Designing an antibody Fv against mouse cystatin-11

A tryptophan in a loop of mouse cystatin-11 stood out at the binding site, offering a broad ring for packing and a backbone for hydrogen bonds.

Target sequence: KTFIRIEEVSALESSVKETLEYVTDEYNKKSEDLYNFRILRILKIMKQVTGHLEYHITVEMQRTTCLKTETSLCDIQKGELHKKIQCYFSVYAIPWVEVFKILKKNCTDIS

Starting Fv: VH: QITLKESGPTLVKPTQTLTLTCTFSGFSLSRRGMHMSWIRQPPGKALEWLALIFSDGGQYNNPSLKSRLTVTKDTSKNQVVLTMTNMDPVDTATYYCARFAYQDKMYYWGQGTLVTVSS VL: DIQMTQSPSSLSTSVGDRVTITCRASQGVENMLAWYQQKPGKAPKLLIYEATSLQSGVASRFSGSGSGTDFTFTISSLQPEDVATYFCQQLLDYFQTFGQGTKLEIK

Co-folded model of the target and the binder:
């Protein structure tokens, strides 16, 4: 078996940025919540290279003031509507042909 | 309707710098996940991938040419620009811009522009 | 980088014949392989994407099969308008690479 290369990477790398936006959009698209969530803190990003690129992403997301149909810059909900989640995503990524696929997703409420 | 068109000089002397512009319409390179690629084909030979640039300005370059290549973008003009330094007769080729977005089933090539490098 | 070895380099056959062209990748590319048709002086035209999927507007006589390292492109019944050069492209790696092409002629 060939070695699998796994390394921690920065959110500033272009392919990582694209992947973070993808998981945010997919989470919001499939969520039954009335409001969009936004990543506010990145806990860990691991880049796994085998024959293809996979990202393992752990983030904190919070509910925003934007309804799911809104595309505006969104503030974070306060008070009774506040909600914070911690999500793990495993993502198959081929950014240079605009292909992304969530392989695994686990989110837990940490409000 | 999506279109891509390459423009720039068709004749370049050895050692000069080539600058080619790809002008596109029907999509915006300011949108997340968007990219544009440059590919060339020497007469009668295989296609060779050169470089790409993402909407956020990040880029990848062909390793064998990376010291000679620069790709920039101007999203307000819907343009991507390839700059290639120290041109040599072996760089004579048809240059294409292209976009490959296979989840959207969009594979687009420009018509190509032949660049001849000779004295 | 991932080398694409295409075979044959040229092929001369008759209208109505079945045509088979192969590409082999030096390492696995999963299903991230496309097949193109290119006529002289023209940009490549996409025929097959994801190794097996027919692009919209492309005739059903064209097909692709395979995954991983070994890929096959087939024209079930050659037509006069199919005279062209055909080649594959792998897109799994950022450094995309192409087969050298197969020049298809009618004898």

All structures and binding outcomes here were computational estimates, and none was measured. Binder residues carry H: for the heavy chain or L: for the light, and target residues have no prefix. Numbering runs sequentially along each chain.

At the start, H:His35, H:Leu52 and L:Tyr94 surrounded that tryptophan, Trp96. Beside it, H:Tyr102 paired backbones with Val97, while Glu98 met H:His35 and H:Arg99. H:Arg32 formed a salt bridge with Glu21 on the target's helix, and L:Glu30 hydrogen-bonded to His52 and Tyr92. Each mutant was made from, and compared with, the best design so far, called the working design.

The first mutant, H:Q103K with L:Y94L, was predicted to be deleterious. In CDR-H3, lysine gave up the glutamine's packing against Val99 and only grazed Val97 and Glu98. The CDR-L3 leucine still touched Trp96, but H:His35 lost both its packing and its hydrogen bond there, suggesting a looser fit around the tryptophan.

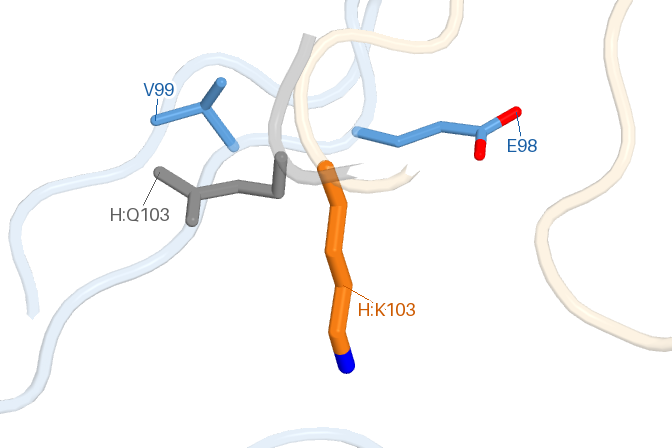
H:Q103K beside Glu98 and Val99, with the old side chain gray, the new one orange and target residues blue. Only one of the repeated predictions is pictured each time, with dashes for its possible hydrogen bonds; the text follows the consensus of the predictions, so the two can differ.

Combining H:L52M, H:A101K and L:Y94I was also predicted to be deleterious. Methionine and isoleucine kept their predecessors' contact with Trp96, and lysine formed a salt bridge to Glu98, which alanine had scarcely reached. However, H:His35 again lost its bond to the Trp96 backbone. An added charge pair was apparently not enough to offset the other changes.

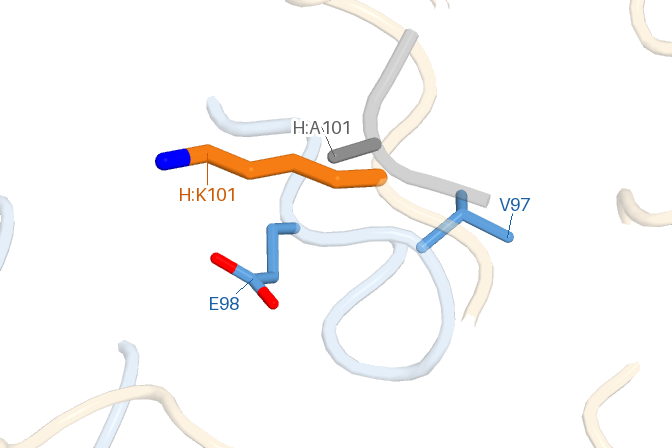
H:A101K with Val97 and Glu98.

H:F54W, H:A101S, H:Y102L and L:D93S together were predicted to be strongly beneficial, and this mutant became the working design. The larger CDR-H2 ring reached Glu18 as well as Ser14 and Pro95. H:Ser101 offered Glu98 a small hydrogen-bond donor, although H:His35 lost its own bond to that carboxylate. H:Leu102 and L:Ser93 preserved the backbone bonds to Val97 and Trp96. The added contacts may explain the gain, but no substitution was tested alone.

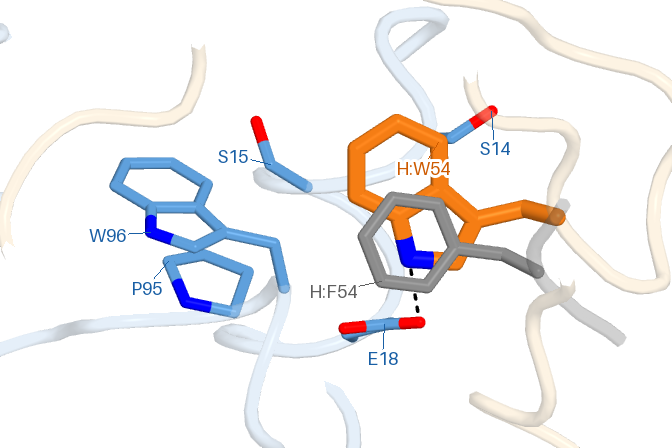
H:F54W among Ser14, Glu18, Pro95 and Trp96.

Pairing H:Q103K with L:Y94P was predicted to be neutral, so neither was kept. Lysine lay against Glu98 as glutamine now did, and proline took over the tyrosine's contact with Trp96. CDR-H1 gained polar contacts with Lys17 and Glu18, perhaps balancing the lost bond between H:His35 and the Trp96 backbone.

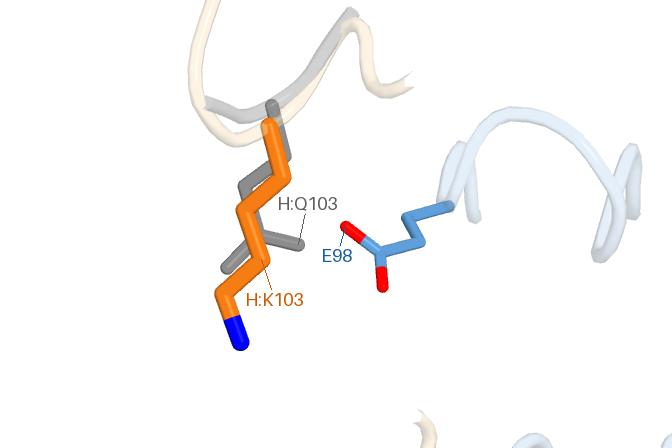
H:Q103K next to Glu98.

H:Q59E with L:L92I was predicted to be slightly beneficial, and both were carried forward. Neither residue at H:59 made a steady target contact. In CDR-L3, isoleucine, which branches closer to the backbone, rested on His52, whereas leucine had rested on Ile94. This exchange did not clearly explain the small gain.

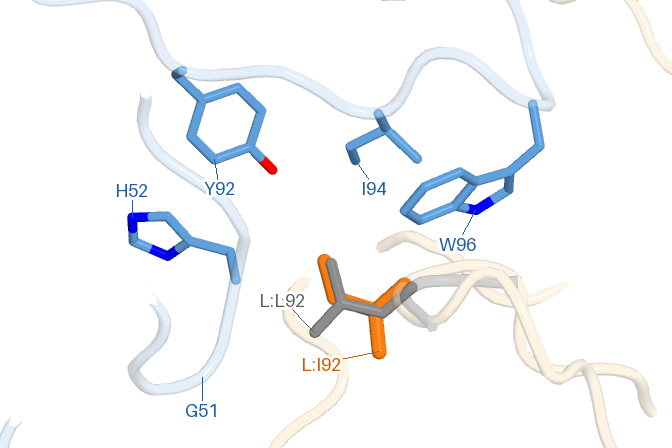
L:L92I with His52, Tyr92, Ile94 and Trp96.

The mutant carrying H:F100Y, L:G28E and L:S93Y was predicted to be strongly deleterious. Locally, little changed: H:Tyr100 leaned on Val97, which phenylalanine had only brushed, L:Glu28 stayed marginal to Gly51, and L:Tyr93 kept the backbone bond to Trp96. The cost may have arisen elsewhere, as H:Arg32 lost its Glu21 salt bridge and L:Glu30 its packing against Tyr92.

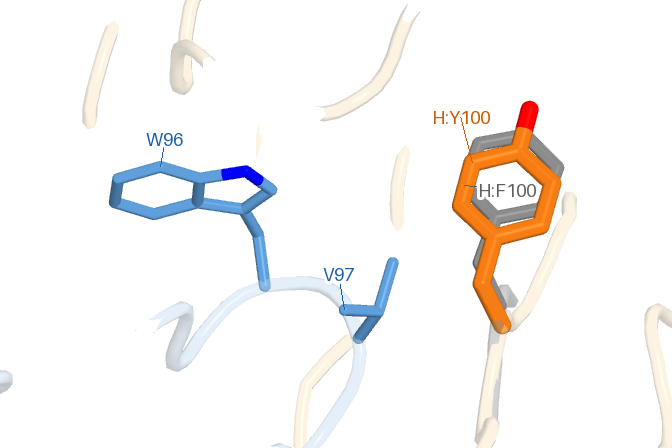
H:F100Y beside Trp96 and Val97.

For H:Q103R with L:I92L, the predicted effect was neutral, and the working design stood. Arginine replaced a hydrogen bond to the Glu98 backbone with a salt bridge to its side chain, while leucine touched Ile94 in addition to His52. H:His35 no longer packed against Glu98, so gains and losses may have cancelled.

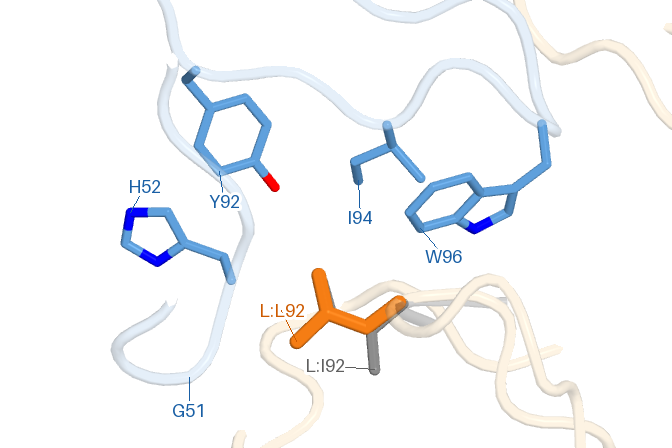
L:I92L near His52, Tyr92 and Ile94.

H:H35M with L:S93I was predicted to be strongly deleterious. The complex could not be modelled reliably, leaving the new contacts unknown. In CDR-H1, histidine had packed against Trp96 while hydrogen-bonding to Glu98, a double role that methionine is poorly equipped to fill. Isoleucine might also have disturbed the backbone bond from L:93 to Trp96.

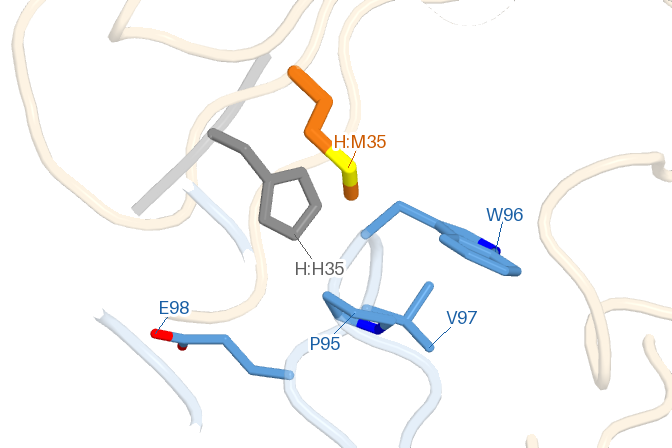
H:H35M with Pro95, Trp96, Val97 and Glu98.

Together, H:W54N, H:Y60T and H:R99H were predicted to be deleterious. Asparagine hydrogen-bonded to Ser14 but surrendered the ring's packing against Ser14 and Pro95. Threonine contacted Ala11 in place of Ser15 and Trp96. Histidine, shorter than arginine and usually uncharged, touched Glu98 without a salt bridge, and H:Arg32 let go of Glu21. New polar contacts, including a salt bridge from H:Arg31 to Glu98, seemingly could not repay these losses.

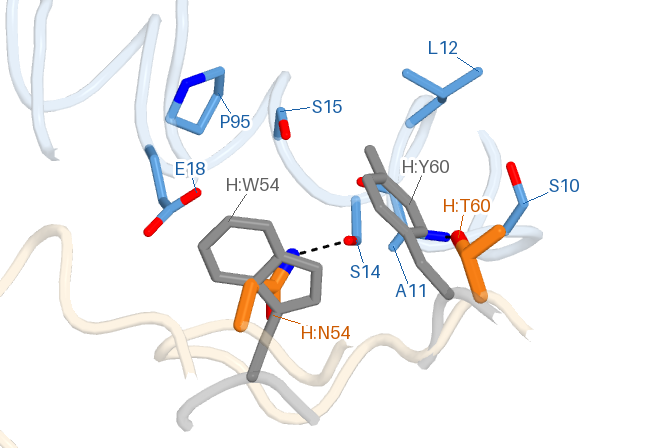
H:W54N and H:Y60T with Ala11, Ser14, Ser15 and Pro95.

A deleterious effect was predicted for H:F100M, L:I92L, L:S93D and L:Q96T combined. Methionine remained at the fringe of Trp96 and Val97, leucine exchanged His52 for Ile94 and a backbone bond to Trp96, and aspartate preserved the serine's backbone bond. Threonine lost a faint Trp96 contact, and H:Asp56 stopped packing against Ser14. These modest changes pointed to no clear cause.

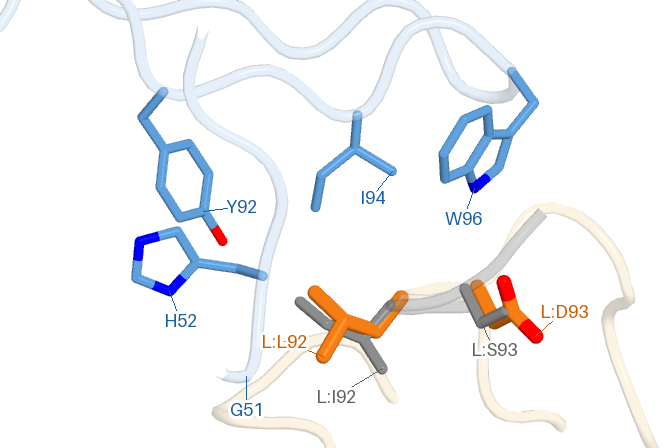
L:I92L and L:S93D beside His52, Ile94 and Trp96.

H:R31T, H:Q103K and L:M32I were jointly predicted to be beneficial and entered the working design. Threonine, like arginine before it, had no lasting target contact. Lysine gave up the bond to the Glu98 backbone and only skimmed Val97 and Glu98. In CDR-L1, isoleucine packed against Ile94 as methionine had. A less flexible hydrophobic side chain might suit that spot, but the contacts did not explain the improvement.

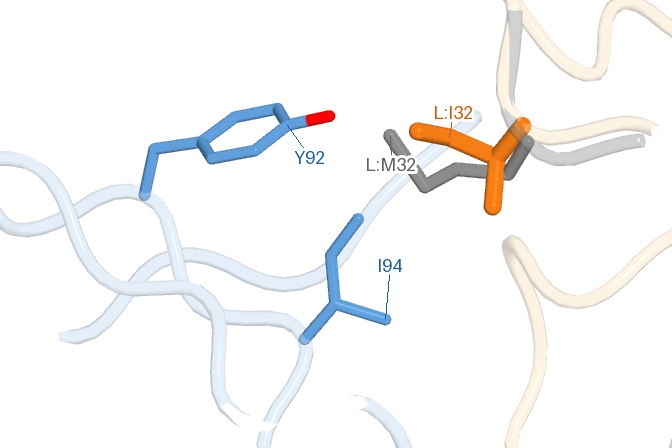
L:M32I with Tyr92 and Ile94.

Introducing H:F100M, L:E30F and L:I92M was predicted to be strongly deleterious. Phenylalanine lay against Gly51 and His52 but could not reproduce the glutamate's hydrogen bonds to His52 and Tyr92. L:Met92 touched Leu53 instead of His52, while H:Met100 stayed peripheral. H:His35 also lost Glu98 and H:Leu52 lost Trp96, suggesting that the disturbance reached the centre of the site.

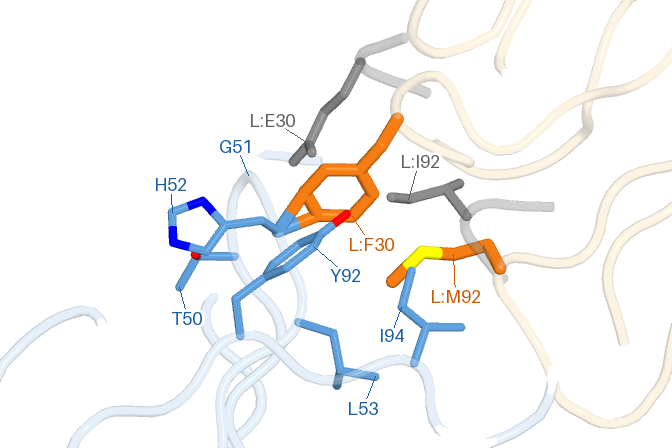
L:E30F and L:I92M among Gly51, His52, Leu53 and Tyr92.

H:F100E with L:V29I was predicted to be deleterious. Glutamate, like phenylalanine, hardly met Trp96 and Val97, and L:29 had no steady contact before or after. CDR-H2 even gained packing along the helix, so the contacts left the result unexplained. Possibly the phenylalanine supported CDR-H3 in a way that a charged side chain could not.

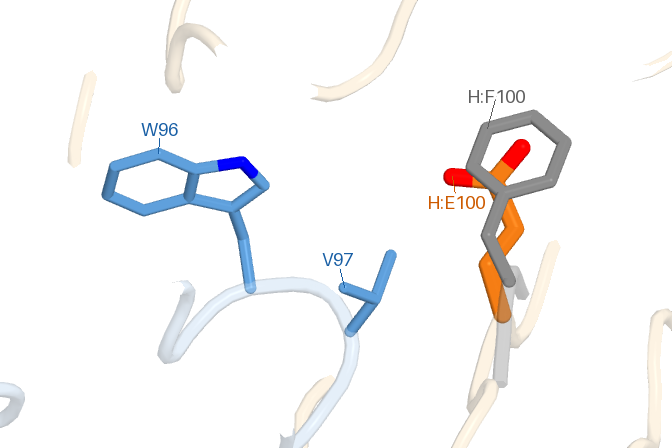
H:F100E near Trp96 and Val97.

The combination of H:R32H, H:H35I, L:I32W and L:I92L was predicted to be strongly deleterious, and no dependable binding arrangement emerged. The replaced residues had contacted Glu21, Trp96, Glu98, Ile94 and His52, spanning the site. Removing polar partners of both glutamates may have mattered, as may forcing a bulky ring against Ile94.

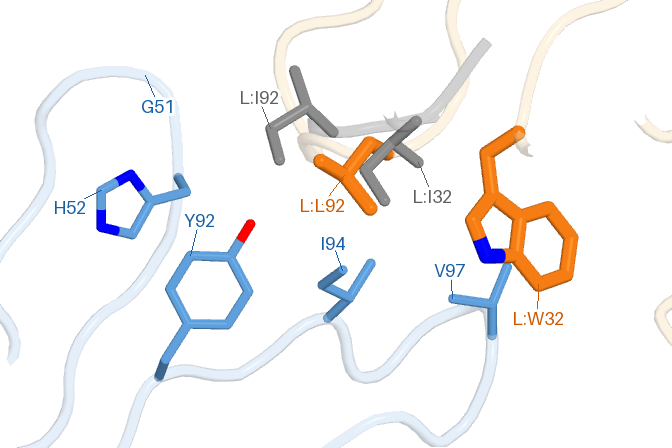
L:I92L and L:I32W with His52, Tyr92, Ile94 and Val97.

For H:F100K with H:S101M, the prediction was strongly deleterious. Lysine made firmer contact with Val97 than phenylalanine had, but methionine lost the serine's hydrogen bond to Glu98 and found no steady partner. The binder shifted, breaking the bonds from H:His35 to Glu98 and from H:Gly33 to Glu18. This stretch of CDR-H3 may not have accommodated both long side chains.

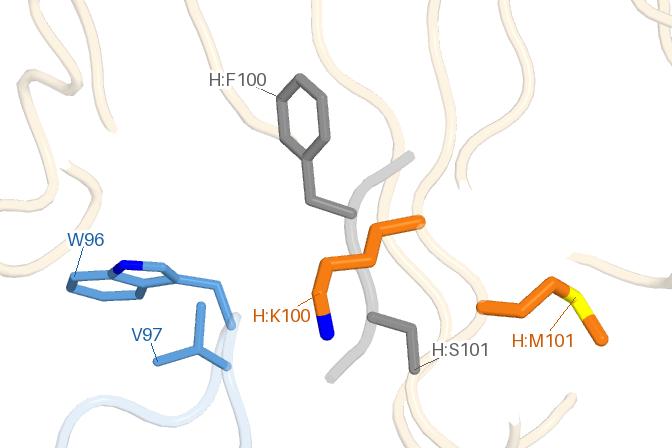
H:F100K and H:S101M beside Trp96 and Val97, with the old binder superimposed on the new pose.

H:G33N, H:R99Y, H:S101N and L:E30Y together were predicted to be strongly deleterious. H:Asn33 bonded to Ser14 and Glu21 rather than Glu18, and H:Arg32 lost its Glu21 salt bridge. At Glu98, H:Tyr99 replaced a salt bridge with a hydrogen bond, and H:Asn101 replaced a hydrogen bond with packing alone. L:Tyr30 left His52 and Tyr92 for Gly51. Several polar anchors were probably weakened at once.

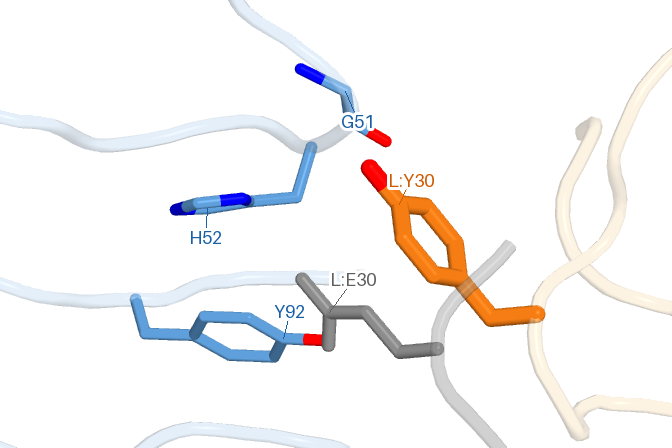
L:E30Y with Gly51, His52 and Tyr92.

The best design overall carried H:R31T, H:F54W, H:Q59E, H:A101S, H:Y102L, H:Q103K, L:M32I, L:L92I and L:D93S. Relative to the start, this set was predicted to be strongly beneficial, with a confidently modelled interface.

Final Fv: VH: QITLKESGPTLVKPTQTLTLTCTFSGFSLSTRGMHMSWIRQPPGKALEWLALIWSDGGEYNNPSLKSRLTVTKDTSKNQVVLTMTNMDPVDTATYYCARFSLKDKMYYWGQGTLVTVSS VL: DIQMTQSPSSLSTSVGDRVTITCRASQGVENILAWYQQKPGKAPKLLIYEATSLQSGVASRFSGSGSGTDFTFTISSLQPEDVATYFCQQLISYFQTFGQGTKLEIK

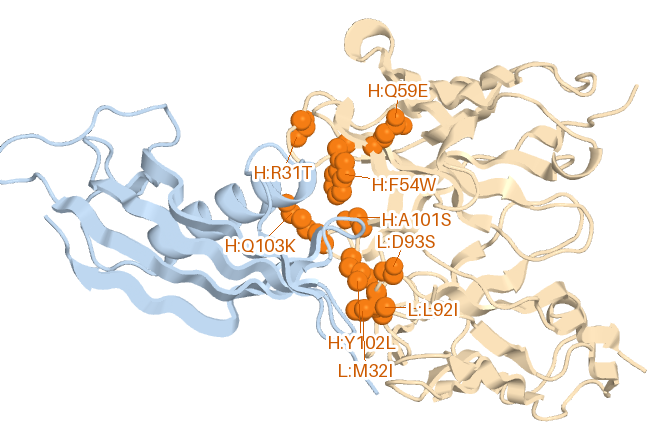
The whole final complex, with the target pale blue, the binder pale orange and side chains that differ from the start as orange spheres.

The predictions favored enclosing Trp96 with H:His35, H:Leu52, H:Trp54, H:Tyr60 and L:Tyr94, supported by backbone bonds from L:91 and L:93. The neighbouring hydrophobic residues suited aliphatic partners: H:Leu102 at Val97 and Val99, and L:Ile32 at Ile94. Around this core, the favored contacts were polar. Glu98 took a positive charge from H:Arg99 and hydrogen bonds from H:His35 and H:Ser101, Glu21 paired with H:Arg32, Glu18 met the H:Gly33 backbone, and His52 and Tyr92 shared the L:Glu30 carboxylate.

The predictions disfavored mutants that replaced H:His35 or H:Arg99, put an aromatic ring at L:30, or removed H:Phe100 despite its slight contact. Extra salt bridges to Glu98 brought no evident benefit. Because substitutions always came in groups, these preferences remained inferences, but they pointed toward refining the packing while leaving the polar anchors in place.